# A nanobody against ferrous iron transport protein A

The target is ferrous iron transport protein A from Chloroflexota.

Target sequence: MMTGQTTLDQLQPGVKARVISLANTGTERRRFMDLGILPGARIEVELQNPLGDPTAYRIRGAVIALRREQANQIAITMEEETERQ

Starting nanobody, numbered sequentially along its chain: QLQLVESGGGLVQAGGSMRLSCAASGSVSNDFSGWHRQAPGKQRELVAAIRDGKTKYDDSVKGRFTISRDNTKNTVYLQMNSLKVEDTAVYYCARIVIDGGDGDLYWGQGTQVTVSS

Here is the predicted structure of the unmutated complex.
């Protein structure tokens, strides 16, 4: 396990995570923050695309789909898995 | 706002064929299309997915089901052949559409497929 930090694109279904920081810039960063992707926010996978990207994530009850190049700029810490799917 | 309209379900005898359709009411980029199903008492599971002409199938349907897309009609199809009783489920289409930097996940309301012996 890395030091407890990874990027959002590595998050698997059934694992809960919290946002640490965003490396995204410009309008993308502003948009993501407006959607609630902020330090401390909980985030989880809603639908994983078996053909690669995009992946849908749930944050504060809203669902947003991101490409890997967007998600890999969002640092997260994974919380210990509490349930199996 | 995108709406998905599923059609084509119903009752069919084992060994038969059926084609499901999922028409989208809006026109946006289409970065994922898929069919999922949920049998009574079971979790929703992926059946087939398509993106940019590449496809993936659950092992239980490989060789029997074919997913396809008609871009001129903005419609995704699931051709189901050699149907088995085990294929009985509510079938849902799903689409992920990315527009303007981030995307949305849409689900249809579901269509019942019942395979009788």
């Amino acid at each position: 396990m890395m030091t407890g930090q990874t990027t959002l694109d590595q998050l698997q279904p059934g694992v809960k995570a919290r946002v640490i920081s965003l490396a995204n810039t410009g309008t993308e960063r502003r948009r993501f923050m407006d959607l609630g992707i902020l330090p401390g926010a909980r985030i989880e996978v809603e639908l994983q695309n078996p053909l690669g990207d995009p992946t849908a994530y749930r944050i504060r009850g809203a669902v947003i789909a991101l490409r890997r190049e967007q998600a890999n700029q969002i640092a997260i810490t994974m919380e210990e898995e509490t349930e199996r799917q | 706002q995108l709406q998905l309209v599923e059609s084509g379900g119903g009752l069919v005898q084992a060994g038969g064929s059926m084609r499901l359709s999922c028409a989208a009411s809006g026109s946006v980029s289409n970065d994922f299309s898929g069919w999922h199903r949920q049998a009574p008492g079971k979790q929703r599971e992926l059946v087939a997915a398509i993106r940019d002409g590449k496809t993936k199938y659950d092992d239980s349907v490989k060789g029997r089901f074919t997913i396809s897309r008609d871009n001129t009609k903005n419609t995704v199809y699931l051709q189901m052949n050699s149907l088995k009783v085990e294929d009985t489920a509510v079938y849902y289409c799903a689409r992920i559409v990315i527009d303007g930097g981030d995307g949305d996940l849409y689900w249809g309301q579901g269509t019942q497929v019942t395979v009788s012996s």

All structures and binding outcomes here are computed predictions, not experimental measurements.

## The CDRs along the target's strands and loops

The first mutant, I98→R, brings a predicted loss in binding. In the starting design, I98 of CDR3 rests against target P54 and R67, but with arginine the nanobody has no reliable modelled position on the target. A positive charge beside R67 is a plausible cause. The starting sequence remains the working design.

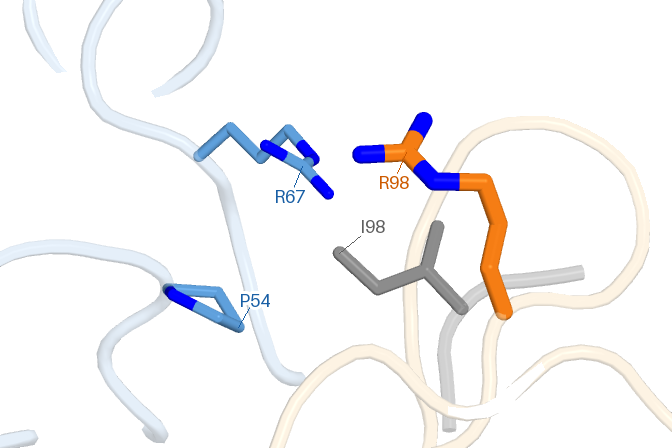
I98→R beside target P54 and R67, with the old side chain in gray, the new one in orange and target residues in blue. The close-ups each come from a single predicted structure, whose polar contacts are dashed; the description keeps to bonds found in a majority of the models.

Under T55→H, predicted affinity holds steady. Threonine and histidine at this CDR2 position both just graze target L51, so the larger ring seems to have little to gain or disturb. The change is not kept.

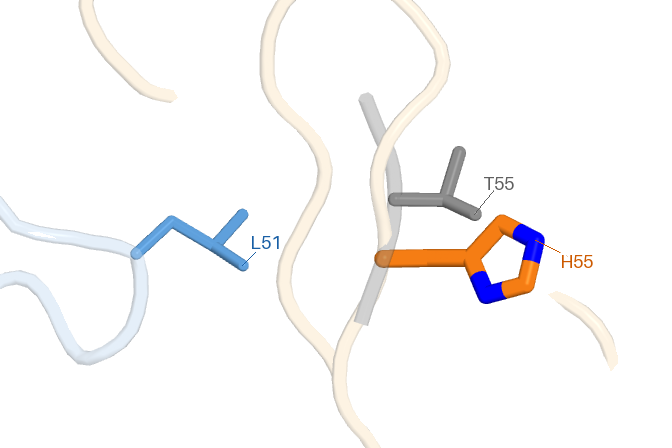
T55→H near target L51.

K56→I leaves predicted affinity far below that of the working design. K56, also in CDR2, lies against target P50 and L51, and the mutant cannot be placed with confidence. Although both partners are nonpolar, lysine's long, flexible chain may fit along them in a way that short, branched isoleucine cannot. K56 stays.

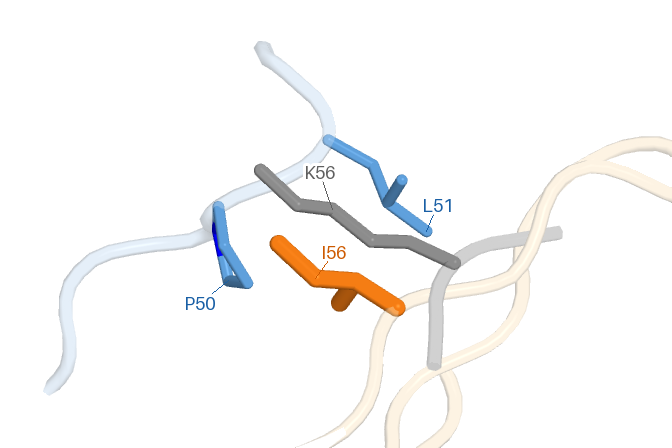
K56→I with target P50 and L51.

For F32→N/R51→Y/L105→A, the predicted consequence is a loss of binding. In the working design, binder F32 meets target L47 and N49, R51 hydrogen-bonds to the backbone of target D53, and L105 covers target L47, A56 and V63. The mutant yields no dependable complex and is dropped. Smaller side chains at 32 and 105 probably uncover the nonpolar surface around L47, though no single change can be blamed.

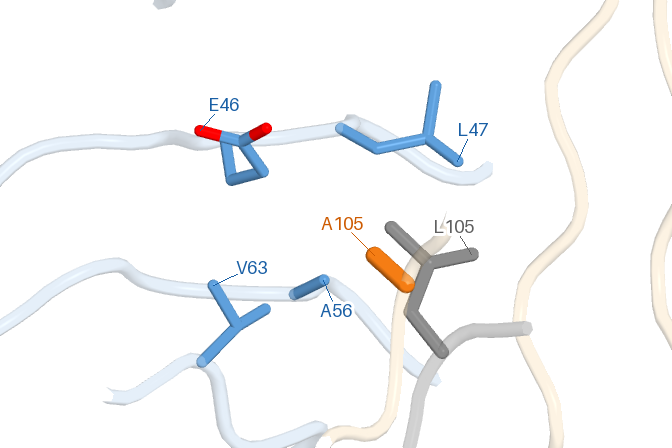
L105→A with target E46, L47, A56 and V63.

With D104→S, modelled affinity stays about level. Aspartate and serine at this CDR3 position each only brush target A65, which suggests that the negative charge contributes little. The working design keeps D104.

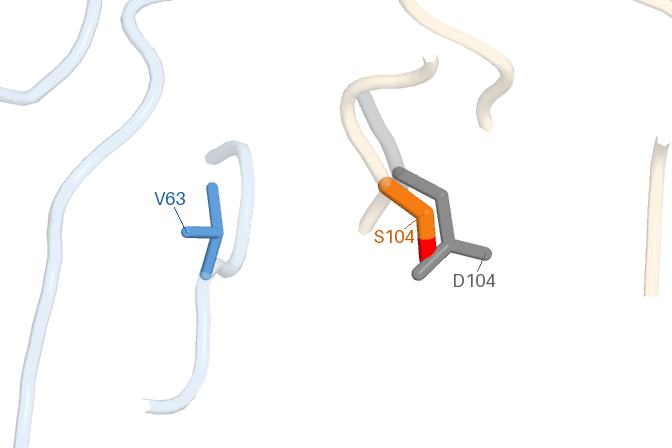
D104→S near target V63.

D104→T lowers predicted affinity relative to the working design and is set aside. Its placement on the target is uncertain, and the faint original contact with target A65 does not explain why. Since serine is tolerated, threonine's branch close to the backbone may disturb the shape of CDR3.

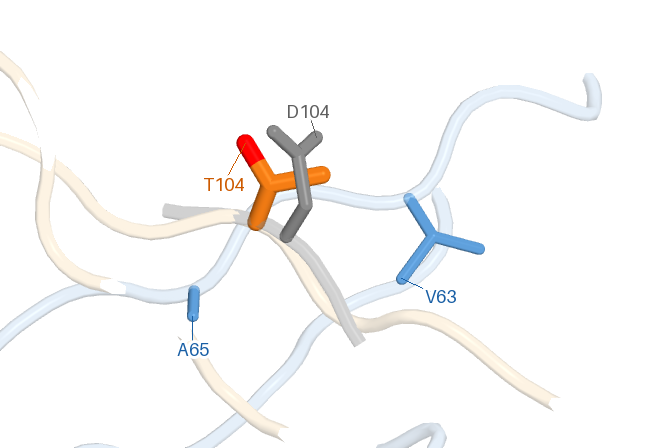
D104→T near target V63 and A65.

The computed effect of D31→T on complex formation is a loss. D31 of CDR1 sits against target P54 and forms a salt bridge with target R67, whereas the mutant has no well-defined binding mode. Neutral threonine cannot supply that charge pairing, which is the likely cost. D31 is retained.

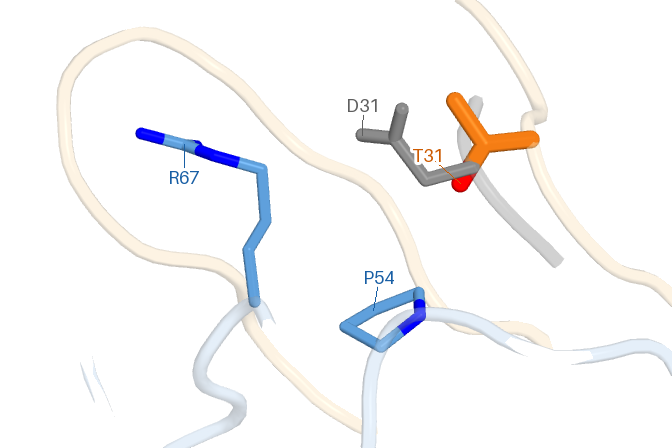
D31→T with target P54 and R67.

Under F32→Y/I96→E/L105→F, predicted affinity drops sharply. All three original residues touch target L47, with I96 also reaching target P54, and no trustworthy complex emerges once they are replaced. Glutamate would put a charge on a nonpolar patch, and the larger rings may crowd it, but these effects cannot be separated. None of the changes is kept.

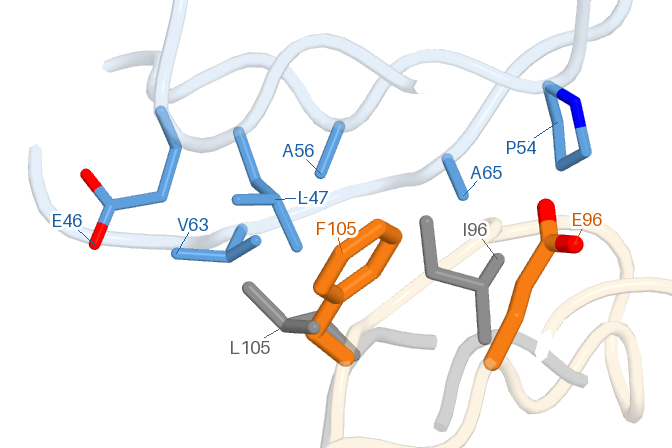
L105→F and I96→E, laid onto the earlier design's pose, near target L47, P54, A56 and V63.

## CDR3 and the target's helices

D102→Y improves predicted affinity over the working design. Aspartate at this CDR3 position forms a salt bridge with target R31 and touches target I64. Tyrosine gives up the salt bridge but lies against target R31, F32, L35 and I64. The site is largely hydrophobic despite its arginine, and covering it appears to be worth more than pairing the charge. Y102 enters the working design.

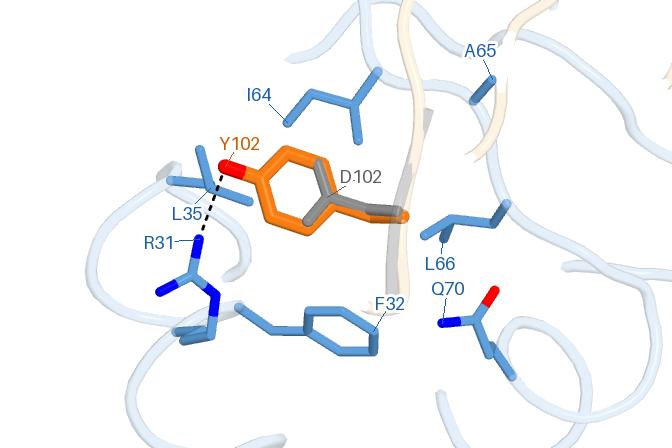
D102→Y among target R31, F32, L35 and I64.

A49→K/I98→Y/G101→N brings a large predicted loss in binding. Beforehand, A49 of CDR2 skims target P50 and L51, I98 meets target P54 and R67, and G101 makes a backbone hydrogen bond to target Q70. The mutant cannot be positioned reliably and is discarded. Every change adds bulk, so crowding is possible, but its source is unresolved.

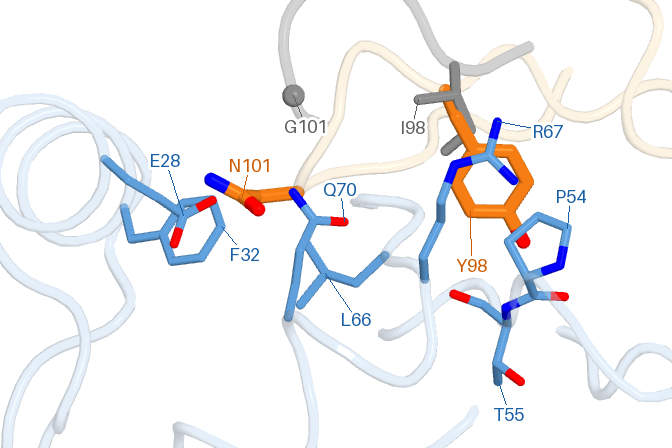
G101→N and I98→Y, laid onto the earlier design's pose, near target E28, P54, R67 and Q70.

With Y102→E/G103→F/L105→Y, modelled affinity falls steeply. The working design has Y102 on the hydrophobic site, G103 hydrogen-bonded backbone to backbone with target A65, and L105 on target L47, A56 and V63. No convincing arrangement is found for the mutant. Glutamate returns a charge to 102, phenylalanine may obstruct the close backbone approach, and tyrosine may be too large or polar for leucine's place. Any of these could contribute, and all three changes are dropped.

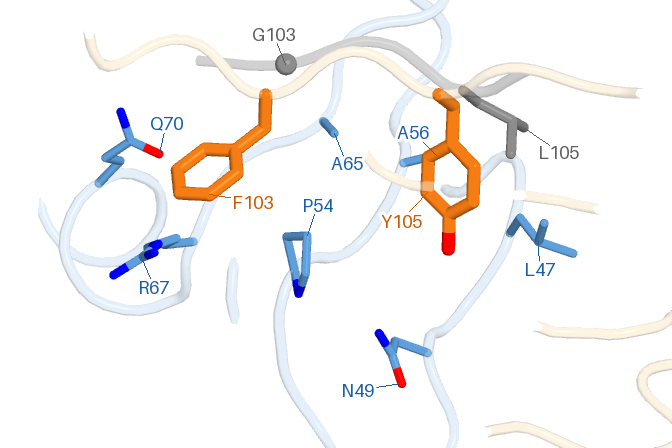
L105→Y and G103→F near target L47, A56, A65 and R67.

G101→K raises predicted affinity above that of the working design. Glycine's backbone hydrogen bond to target Q70 gives way to lysine resting against target E28 and Q70. Elsewhere, binder G100 gains a backbone hydrogen bond to target R67, and binder A49 settles against target P50. The gain may reflect both the added side-chain surface and a small adjustment in how the nanobody sits. K101 is carried forward.

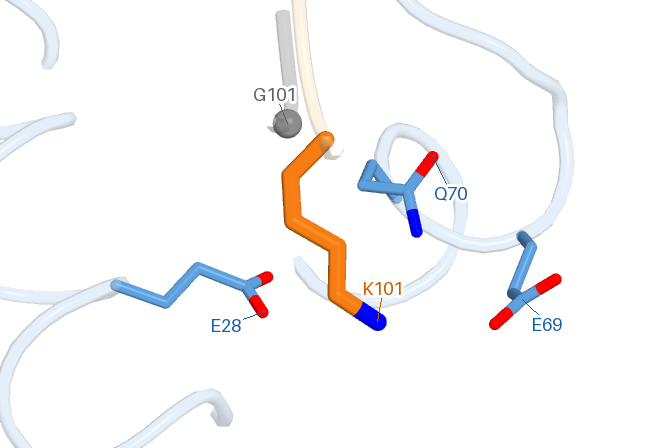
G101→K with target E28, E69 and Q70.

## CDR2 and CDR3 across the binding site

For I96→L, the predicted consequence is a large loss of binding. I96 of CDR3 fits against target L47 and P54, while the leucine mutant has no credible bound position. The two side chains are equal in size and similarly hydrophobic, so the position of the branch probably matters, either for the fit or for the loop's conformation. I96 stays.

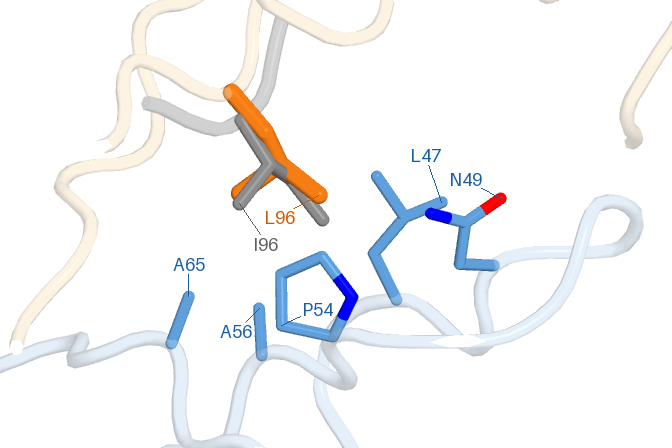
I96→L near target L47, N49, P54 and A56.

Under R51→N/G53→S/Y102→V, predicted affinity goes up. Binder position 51 trades its hydrogen bond to the backbone of target D53 for contact with target L51. Binder position 53 has no consistent partner before or after. V102 keeps tyrosine's contacts with target R31, F32 and L35, lacks the hydrogen bond that Y102 makes to R31 in the working design, and touches target L66 instead of I64.

Elsewhere, binder K101 gains a salt bridge with target E28 and binder A49 closes onto target L51, while binder K56 and I96 lose contact with target L51 and L47, respectively. Valine evidently can serve the hydrophobic site, but the gain belongs to the changes as a group. All three enter the working design.

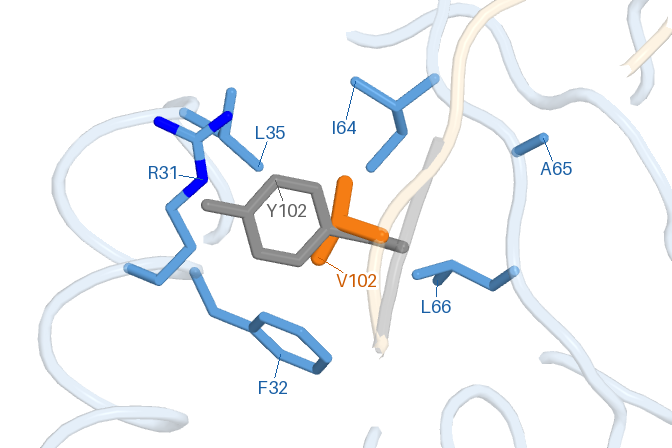
Y102→V among target R31, F32, L35, I64 and L66.

## The CDR3 tip beside target E28 and R31

V102→D leaves predicted affinity greatly diminished against the working design. Aspartate recovers its salt bridge with target R31 and its contact with I64, but gives up target F32, L35 and L66. Its neighbours are affected too: binder K101 leaves target E28 and makes a backbone hydrogen bond to target Q70, and binder G100 loses its bond to target R67. Together with D102→Y, this suggests that nonpolar coverage here outweighs the salt bridge and helps position the loop. V102 stays.

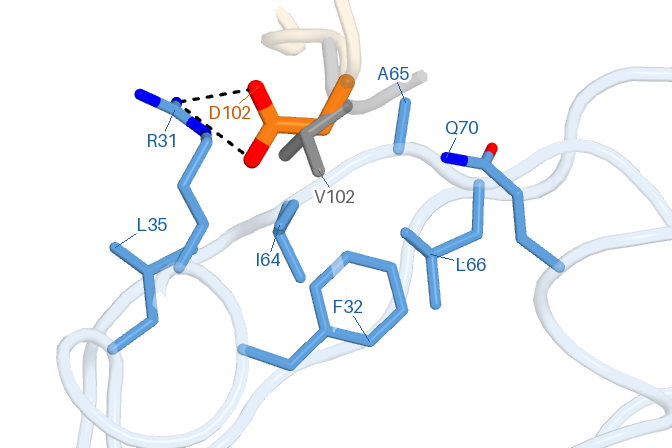
V102→D among target R31, F32, L35, I64 and L66.

K101→Y makes no appreciable difference to predicted binding. Tyrosine loses the salt bridge with target E28, yet still lies against target E28 and Q70 and also reaches R31. Either the added contact compensates or the charge pair is worth little. The working design keeps lysine.

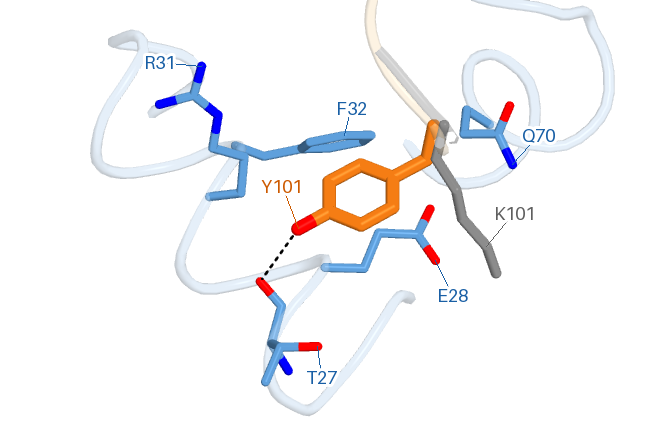
K101→Y with target E28, R31 and Q70.

Under K101→Q, predicted affinity holds steady, and the change is not adopted. Glutamine touches target E28 and Q70 with neither lysine's salt bridge nor tyrosine's extra contact. This argues that the positive charge is dispensable, as it often is where water can compete for a charged pair.

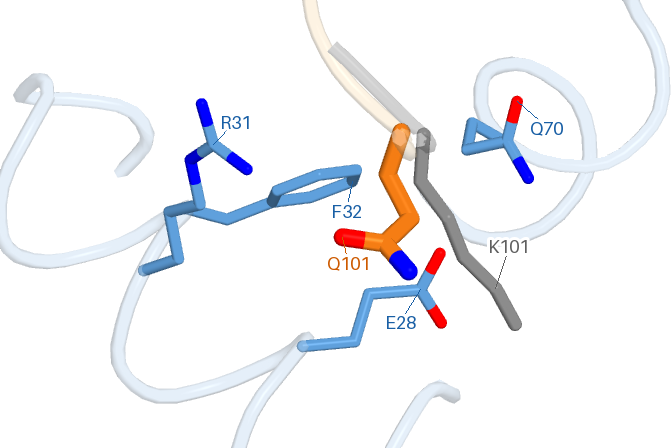
K101→Q with target E28, R31, F32 and Q70.

K101→N retains about the predicted affinity of the working design, so lysine again stays. Asparagine meets target E28 and Q70 and replaces the salt bridge with a hydrogen bond to E28. Binder K56 regains target L51, while V102 loses target L66. This tolerance hints that asparagine is not the main problem in A49→K/I98→Y/G101→N, although the surrounding sequence differs.

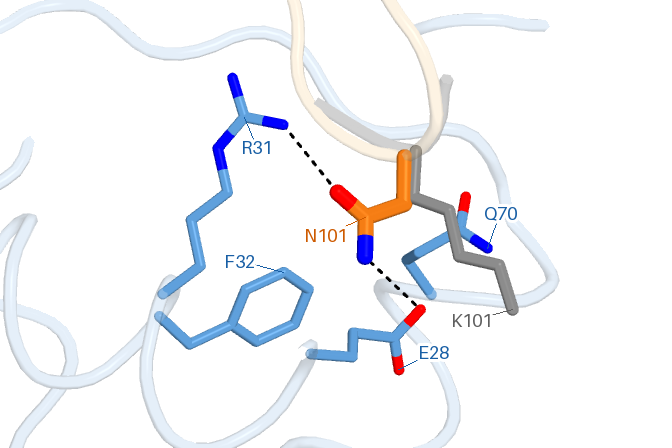
K101→N with target E28, R31, F32 and Q70.

## The whole interface

The best design overall carries R51→N/G53→S/G101→K/D102→V relative to the start. It is predicted to bind far better than the starting nanobody, and its interface is modelled with confidence.

Final sequence: QLQLVESGGGLVQAGGSMRLSCAASGSVSNDFSGWHRQAPGKQRELVAAINDSKTKYDDSVKGRFTISRDNTKNTVYLQMNSLKVEDTAVYYCARIVIDGKVGDLYWGQGTQVTVSS

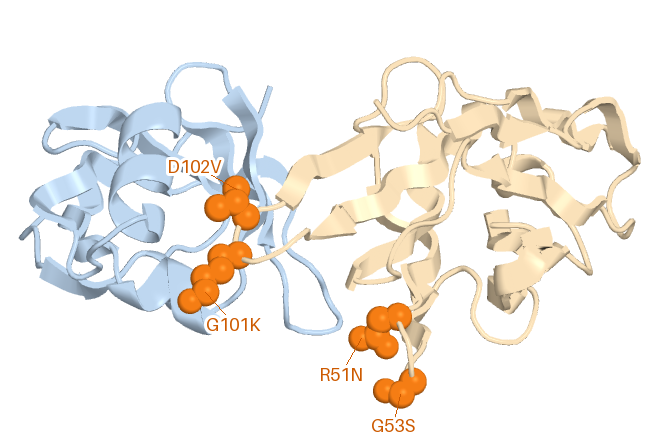
The final complex, with the target in pale blue, the binder in pale orange and the side chains that differ from the start as orange spheres.

At the CDR3 tip, the predictions favor a hydrophobic side chain at 102, such as valine or tyrosine, against target R31, F32 and L35. At 101 they favor a side chain that reaches target E28 and Q70. Lysine improves on glycine, and tyrosine, glutamine and asparagine do about as well as lysine. The flanking binder residues G100 and G103 supply backbone hydrogen bonds to target R67 and A65.

Across the rest of the site, the predictions favor keeping binder I96 and I98 on target P54, an acidic D31 beside target R67, and K56 along target P50. Binder F32, H36 and L105 cover target L47, binder L46 meets target P50, and binder A49 and N51 meet target L51, although none of these is tested alone. The peripheral binder positions 55 and 104 offer no gain with the residues tried.

The predictions disfavor aspartate at 102, arginine at 98 and a neutral threonine in place of D31. They also warn against mild-looking changes in branching, namely I96→L, K56→I and D104→T. Overall, they favor closely fitted nonpolar contact, with each charge pair judged by its site: apparently valuable at binder position 31, optional at 101, and inferior to hydrophobic contact at 102.